Mutational analysis of a minibinder against an Spx/MgsR family regulator

A surface crowded with lysines and arginines, interspersed with small polar groups and a few hydrophobic side chains, poses a difficult problem: a binder must compensate for the water it displaces from each group it covers. The target here, an Spx/MgsR family RNA polymerase-binding regulatory protein from a Gammaproteobacteria bacterium, presented such a site across its helices and loops.

Target sequence: MTKIYGIRSCDTCRKALAWLASHHIKYEFIDLRADGIDEGLVRRWQKVAGWETLLNKRSITWRKIPPFDREDLNADKACELILSFPTVMKRPVLDNGKQVILGFNGLSYDKLQLK

Starting sequence of the 91-residue helical minibinder: SKEERIKILMEIEDEVNSLQDQLHEIGDYFEKGEFTKEEVISLVKEVMEDLKKMEKKYAPYEKMKEARQILEEGKKKLEKHAKEIIKKALQ

A model of the two together, with the target as the first chain:
């Protein structure tokens, strides 16, 4: 079952959902803020994509984090930041158990394999 | 090449989406009382300056119909959203 994590009002997330619908891919949408994400899920995504690529350093949320708390990062500190401030993570995140895809544009989901 | 054209279109889309997400966050933080109106105005100005930089960066591609469309649509949405945020902050 394809799961997509994000914020439904986000333009990028809406475009990703429209792409999935137009390609007849069933999905479950999970709101990053309301349903939360847990450490196991974040660590899975870090392992697949790398903890550095998971962070959205262009976000206003990142900018709000005190410099001390976002210096000398590693996988553990990045995980703590994401769990404390979910919007510091890139969105949406597509996870179908085999692939983890961060963000969305017109090419992002091309690598999903069709059955 | 077709691959280069598609890559440029996706880069432009990514930039527009990033700026729109930043405006959304600024608005959210203001509504939560976490930003002063002065901070909101300053941050919105930074986003709109980044939009101008993006327009200059992709100006060579304005003959590409799709690129021009993404840029124009993105600019209109960003300007409208920025005005709405500023209006709320000044109230």
């Amino acid at each position: 079952m394809t799961k997509i994590y994000g914020i439904r009002s986000c333009d990028t997330c809406r475009k990703a959902l429209a792409w999935l619908a137009s390609h007849h891919i069933k999905y479950e949408f999970i709101d990053l803020r309301a349903d939360g994400i847990d450490e196991g899920l974040v660590r899975r995504w870090q392992k697949v994509a790398g903890w550095e690529t998971l962070l959205n350093k262009r976000s206003i949320t990142w900018r709000k984090i005190p410099p001390f708390d976002r210096e000398d990062l590693n996988a553990d500190k990045a995980c703590e930041l994401i769990l404390s401030f979910p919007t510091v993570m890139k969105r949406p995140v597509l996870d179908n158990g085999k692939q983890v895809i961060l963000g969305f544009n017109g090419l992002s989901y091309d690598k999903l394999q069709l059955k | 090449s077709k691959e280069e054209r598609i890559k440029i279109l996706m880069e432009i889309e990514d930039e527009v989406n990033s700026l729109q997400d930043q405006l959304h966050e600024i608005g959210d933080y203001f509504e939560k009382g976490e930003f002063t109106k002065e901070e909101v105005i300053s941050l919105v100005k930074e986003v709109m300056e980044d939009l101008k930089k993006m327009e200059k960066k992709y100006a060579p591609y304005e003959k590409m119909k799709e690129a021009r469309q993404i840029l124009e649509e993105g600019k209109k949405k960003l300007e409208k959203h920025a005005k709405e945020i500023i209006k709320k902050a000044l109230q």

All structures and outcomes below were computed, and no affinity was measured. Each candidate was compared with the parent sequence, meaning the best design up to that point, and a mutation was carried forward only where stated.

1. D14H replaced an aspartate in binder helix 1 that lay against target N105 and hydrogen-bonded to it. Predicted affinity decreased sharply. H14 made no stable contact, suggesting that the bulkier ring could not reproduce the hydrogen-bonding geometry of the short carboxylate.

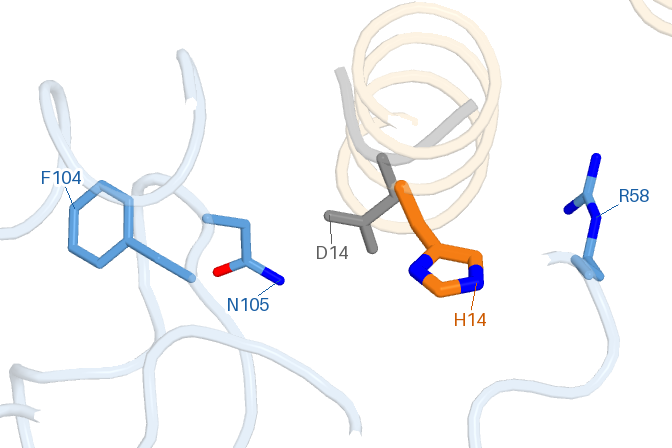
Binder mutation D14H near target R58, F104 and N105, with the old side chain in gray, the new one in orange and target residues in blue. Dashes in these pictures mark polar contacts in a single prediction; the discussion ignores those that don't recur across predictions.

2. E34Y changed a binder loop glutamate that formed a salt bridge with target K64. The candidate came out far behind in the prediction. Y34 found no lasting partner, and binder Y29 also lost contact with K64. The carboxylate may have both balanced the lysine's charge and positioned it for packing.

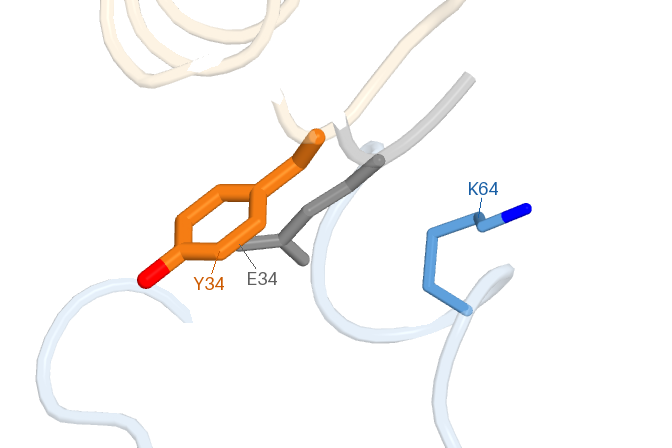
Binder mutation E34Y beside target K64.

3. E13K reversed the charge of a helix 1 residue that formed an ion pair with target K15 and rested on target N105. Computed binding went down. K13 kept the N105 contact but not the ion pair, and binder M10 lost contact with target G106. Placing a cation near K15 probably contributed to the penalty.

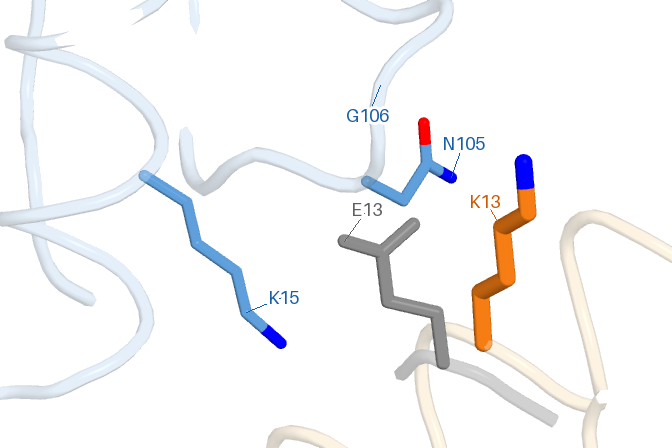
Binder mutation E13K with target K15, N105 and G106.

4. In binder helix 2, E46L replaced the salt-bridge partner of target R63. The predicted effect was negative. L46 had no persistent contact with the target, so the charge pair was apparently given up without any hydrophobic packing in return.

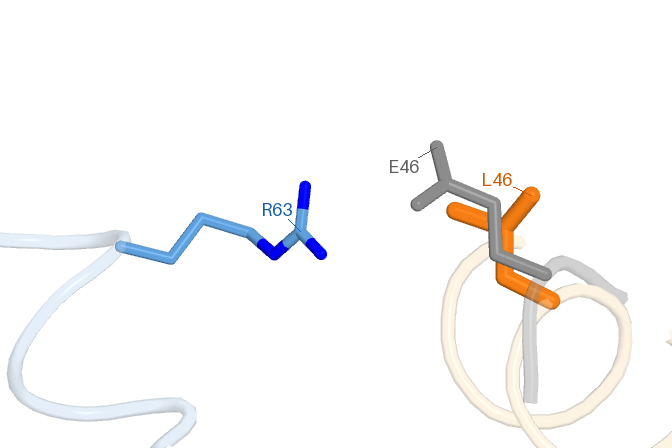
Binder mutation E46L beside target R63.

5. N17F put an aromatic ring in place of a helix 1 amide that hydrogen-bonded to target K15. The calculation disfavored it. F17 lay against target T12 and K15, but binder D14 lost its hydrogen bond to target N105, and binder E15 its salt bridge to target R58. The added packing seemed insufficient to offset the polar losses.

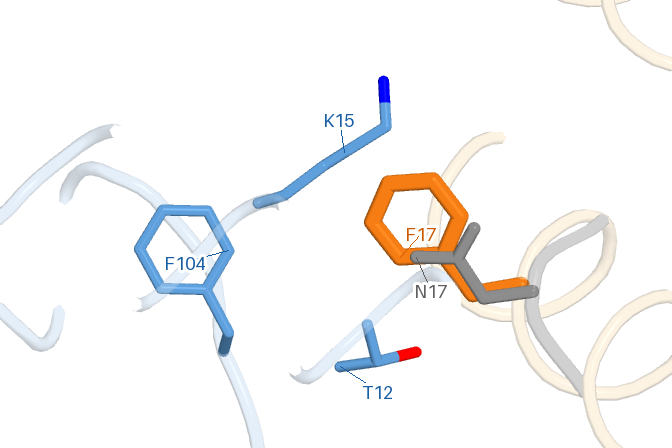
Binder mutation N17F with target T12, K15 and F104.

6. Y29W enlarged a helix 1 aromatic residue that nestled against target I60, T61 and K64 and hydrogen-bonded to T61. Computed binding went down steeply. W29 retained only the packing against T61, and binder M10 lost contact with target G106. The indole was probably a poor fit for the space occupied by the smaller ring.

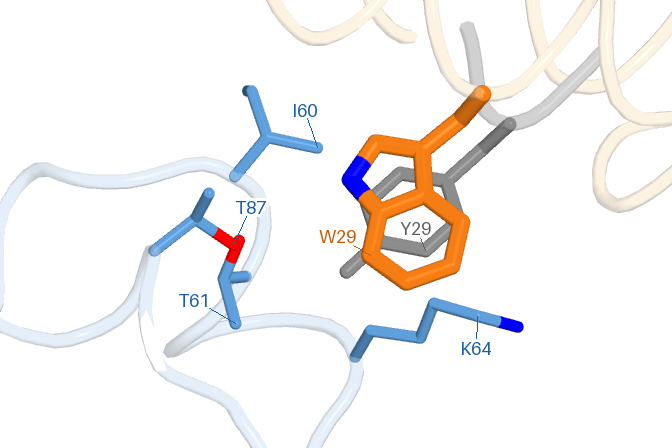
Binder mutation Y29W with target I60, T61, K64 and T87.

7. F35N exchanged a binder loop phenylalanine, which covered target I60 and K64, for a small amide. The predicted effect was strongly negative. N35 hydrogen-bonded to K64, and binder Q22 to target R63, but the ring's packing and the salt bridge from binder E34 to K64 disappeared. Hydrogen bonds appeared to be a poor substitute for nonpolar contact here.

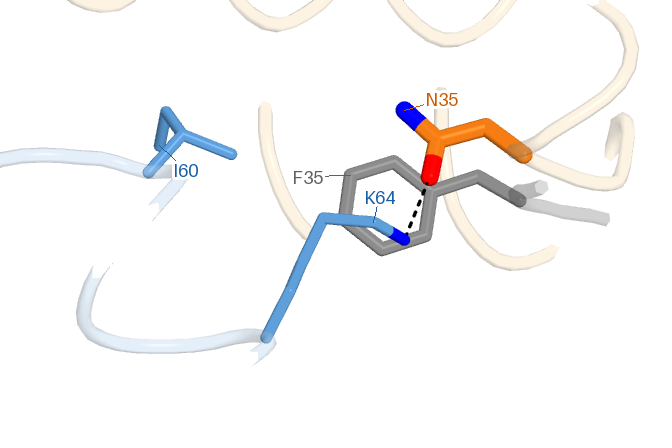
Binder mutation F35N with target I60 and K64.

8. E25F altered a helix 1 glutamate that sat against target S59 and I60 and hydrogen-bonded to the backbone of target I60 and T61, as well as to the T61 side chain. Predicted affinity decreased greatly. The binder could no longer be placed reliably, so no new contacts could be assigned. A phenyl ring cannot take over those hydrogen bonds, which may have anchored the complex.

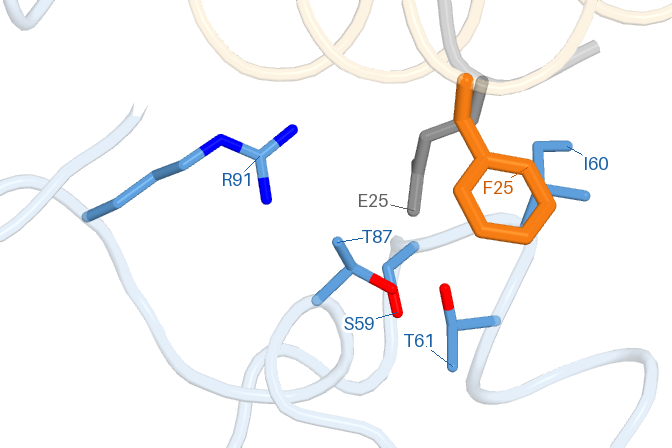
Binder mutation E25F with target S59, I60, T61, T87 and R91.

9. Q20T shortened a helix 1 residue that only grazed target D11. Computed binding was essentially unchanged, and the parent sequence was kept. T20 settled against D11, but this modest contact evidently added little.

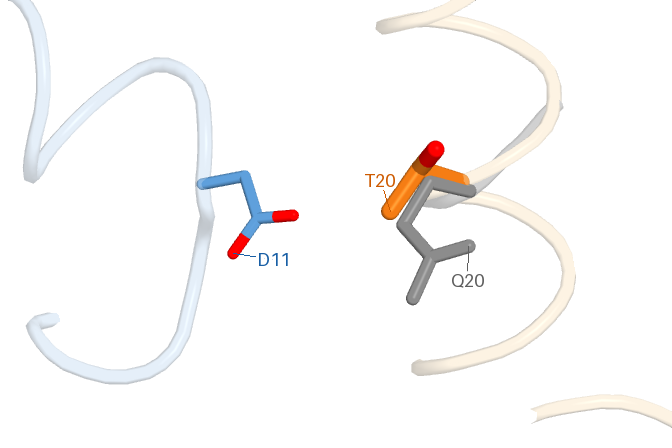
Binder mutation Q20T beside target D11.

10. E25H substituted an imidazole for the carboxylate that engaged the target segment from S59 to T61. This candidate fell far behind in the prediction, and its binding mode was uncertain. Although histidine can form hydrogen bonds, it presumably lacked the shape and negative charge that suited glutamate to this segment.

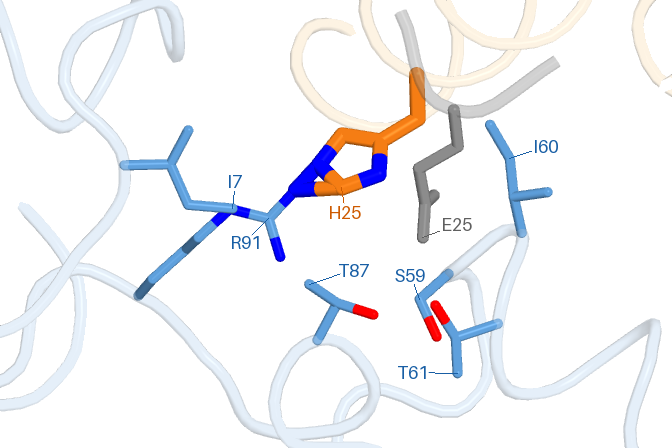
Binder mutation E25H with target I7, S59, I60, T61, T87 and R91.

11. E34L placed an aliphatic side chain at the binder loop position paired with target K64. It was strongly disfavored by the calculation. Like tyrosine, leucine made no stable contact, and binder Y29 again lost its packing against K64. The shared result pointed to the missing carboxylate as the likely cause.

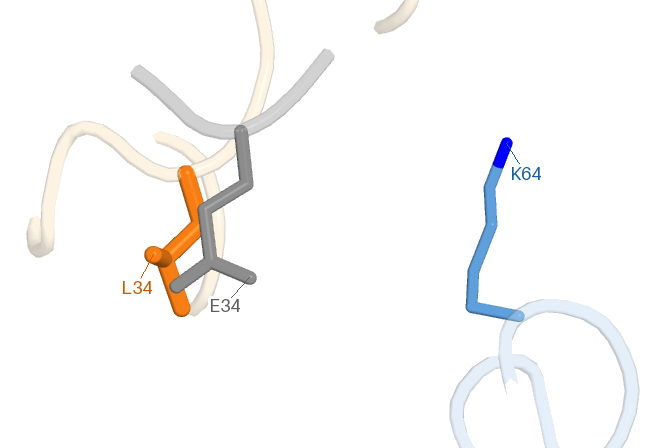
Binder mutation E34L beside target K64.

12. Q22M removed a helix 1 amide that hydrogen-bonded to the backbone of target R58 and leaned on target I60. Predicted affinity decreased. M22 preserved only the I60 contact; elsewhere, binder N17 gained a hydrogen bond to the backbone of target F104, and binder M10 lost contact with target G106. Methionine is similar in size to glutamine, so the lost amide hydrogen bond was the probable cost.

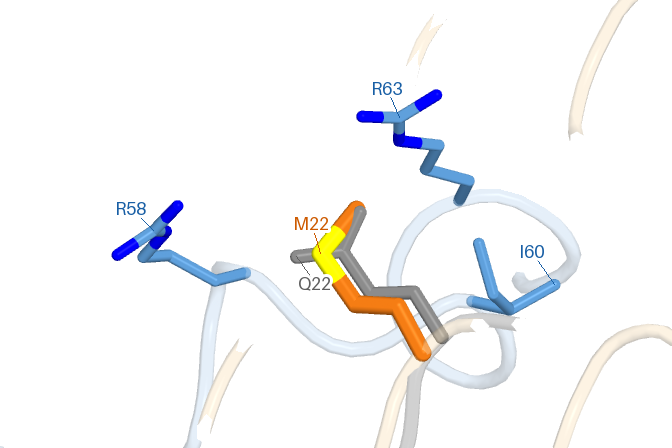
Binder mutation Q22M with target R58, I60 and R63.

13. Q69K added a positive charge in binder helix 3, at a position with no regular target contact. The candidate came out about level in the prediction and was not retained. K69 likewise engaged nothing on the target, consistent with a position outside the interface.

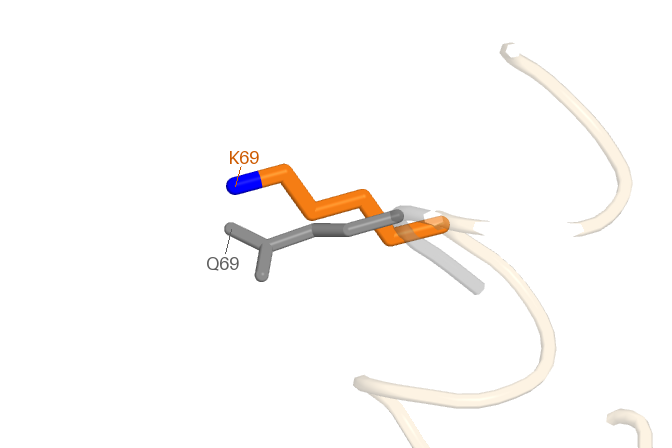
Binder mutation Q69K, with no target residue near enough to be drawn.

14. S18Q lengthened a helix 1 serine that scarcely reached target R58. Computed binding went up, and the mutation entered the parent sequence. Q18 lay along R58 and hydrogen-bonded to its backbone and to target N56. Binder N17 gained packing against target T12 and a hydrogen bond to the backbone of target F104, while binder D21 met target R91. The longer side chain probably spanned a gap that serine could not.

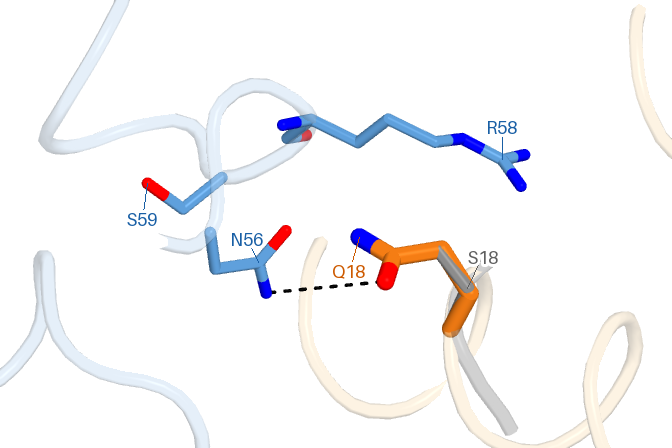
Binder mutation S18Q with target N56, R58 and S59.

15. F35V replaced the binder loop ring resting on target I60 and K64 with a smaller hydrophobic group. A large decrease in predicted affinity followed. V35 merely brushed K64, and binder E34 traded its salt bridge with that lysine for a hydrogen bond from its own backbone. Binder D14 and D21 also lost packing against target N105 and R91, respectively. Together with F35N, this suggested that the position needed bulk as well as hydrophobicity.

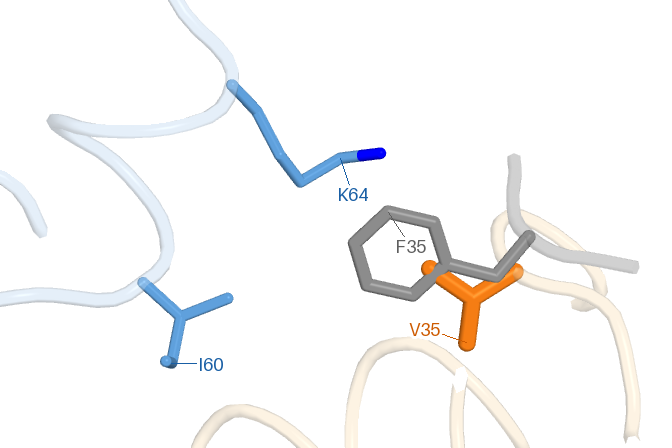
Binder mutation F35V with target I60 and K64.

16. I6E introduced an acid early in helix 1, where isoleucine touched target L107. The calculation favored this candidate, which became the parent sequence. E6 still contacted L107 and added a salt bridge with target K111. The backbone of binder M10 gained a hydrogen bond to target N105, and binder E25 a salt bridge with target R91, although M10 lost packing against target G106 and binder D14 against N105. Glutamate's methylene groups apparently preserved the nonpolar contact while its carboxylate reached a nearby cation.

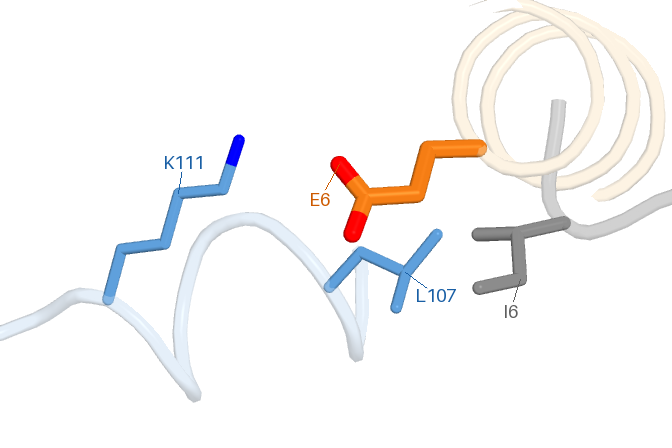
Binder mutation I6E with target L107 and K111.

17. Q20T was made in the parent sequence carrying S18Q and I6E, where binder Q20 rested against target D11 and hydrogen-bonded to target K15. The predicted effect was large and negative. T20 kept only the D11 contact. Hydrogen bonds from binder M10 and H24 to target N105 and S9, respectively, were lost, as was the salt bridge from binder E25 to target R91, though binder L43 gained contact with target R63. The previously neutral mutation had probably become costly because glutamine now belonged to a wider polar network.

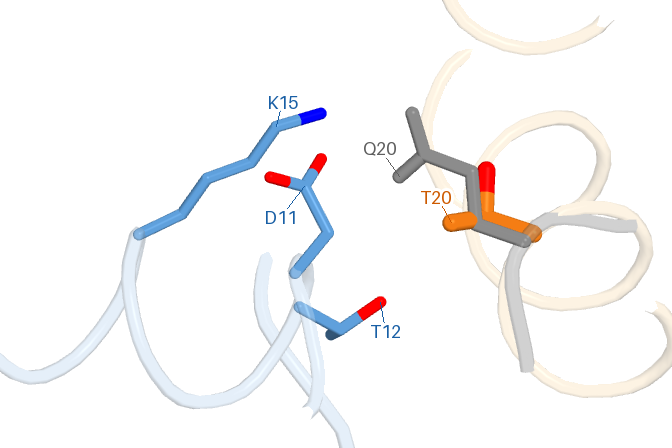
Binder mutation Q20T with target D11, T12 and K15.

18. E25F was also repeated in this parent sequence, where the glutamate paired with target R91 in addition to engaging target S59, I60 and T61. Computed binding again dropped sharply, and no reliable placement of the binder emerged. The contacts gained elsewhere seemed unable to compensate for the loss of this carboxylate.

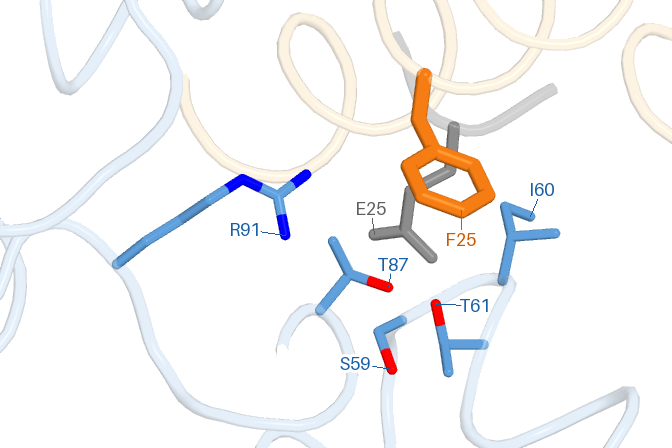
Binder mutation E25F with target S59, I60, T61, T87 and R91.

19. Y29F removed the hydroxyl from the helix 1 tyrosine that hydrogen-bonded to target T61 and lay against target I60, T61 and K64. Predicted affinity increased, and the mutation was retained. F29 kept the packing without the hydrogen bond. Binder D21 gained a salt bridge to target R91 and a hydrogen bond to it through its own backbone, and binder E25 contacted target T87. Taken with Y29W, this suggested that ring fit mattered more than the hydroxyl, whose removal may have let the helix settle more closely.

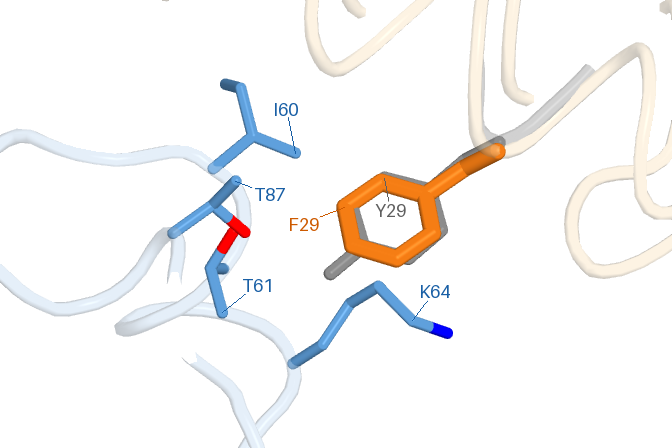
Binder mutation Y29F with target I60, T61, K64 and T87.

The best design combined I6E, S18Q and Y29F. It came out far ahead of the starting sequence in the prediction, and its interface was modelled with confidence.

Final sequence: SKEEREKILMEIEDEVNQLQDQLHEIGDFFEKGEFTKEEVISLVKEVMEDLKKMEKKYAPYEKMKEARQILEEGKKKLEKHAKEIIKKALQ

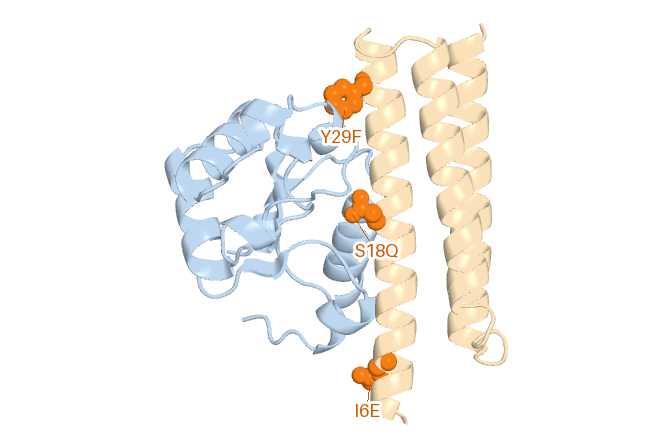
The final complex, with the target in pale blue, the binder in pale orange and side chains that differ from the start as orange spheres.

Overall, the predictions favored binder acids facing the target's basic residues: E6 with K111, E34 with K64, and E46 with R63. Binder E25 appeared central, engaging the backbone of target I60 and T61 and, in later designs, target R91. Binder E13 and D14, near target N105, were preferred to the replacements tried. Binder E15, D21 and D28 also formed salt bridges but were never mutated.

Along helix 1, the calculation favored amides with enough reach to hydrogen-bond, namely binder N17, Q18, Q22 and, once it engaged target K15, Q20. Around target I60 and K64, it favored phenyl rings at binder positions 29 and 35. The predictions argued against a larger ring at 29, a small or polar residue at 35, a positive charge at 13, and exchanging engaged acids or amides for hydrophobic groups. They also cautioned against assuming that a mutation tolerated in one parent sequence would be tolerated in a later one.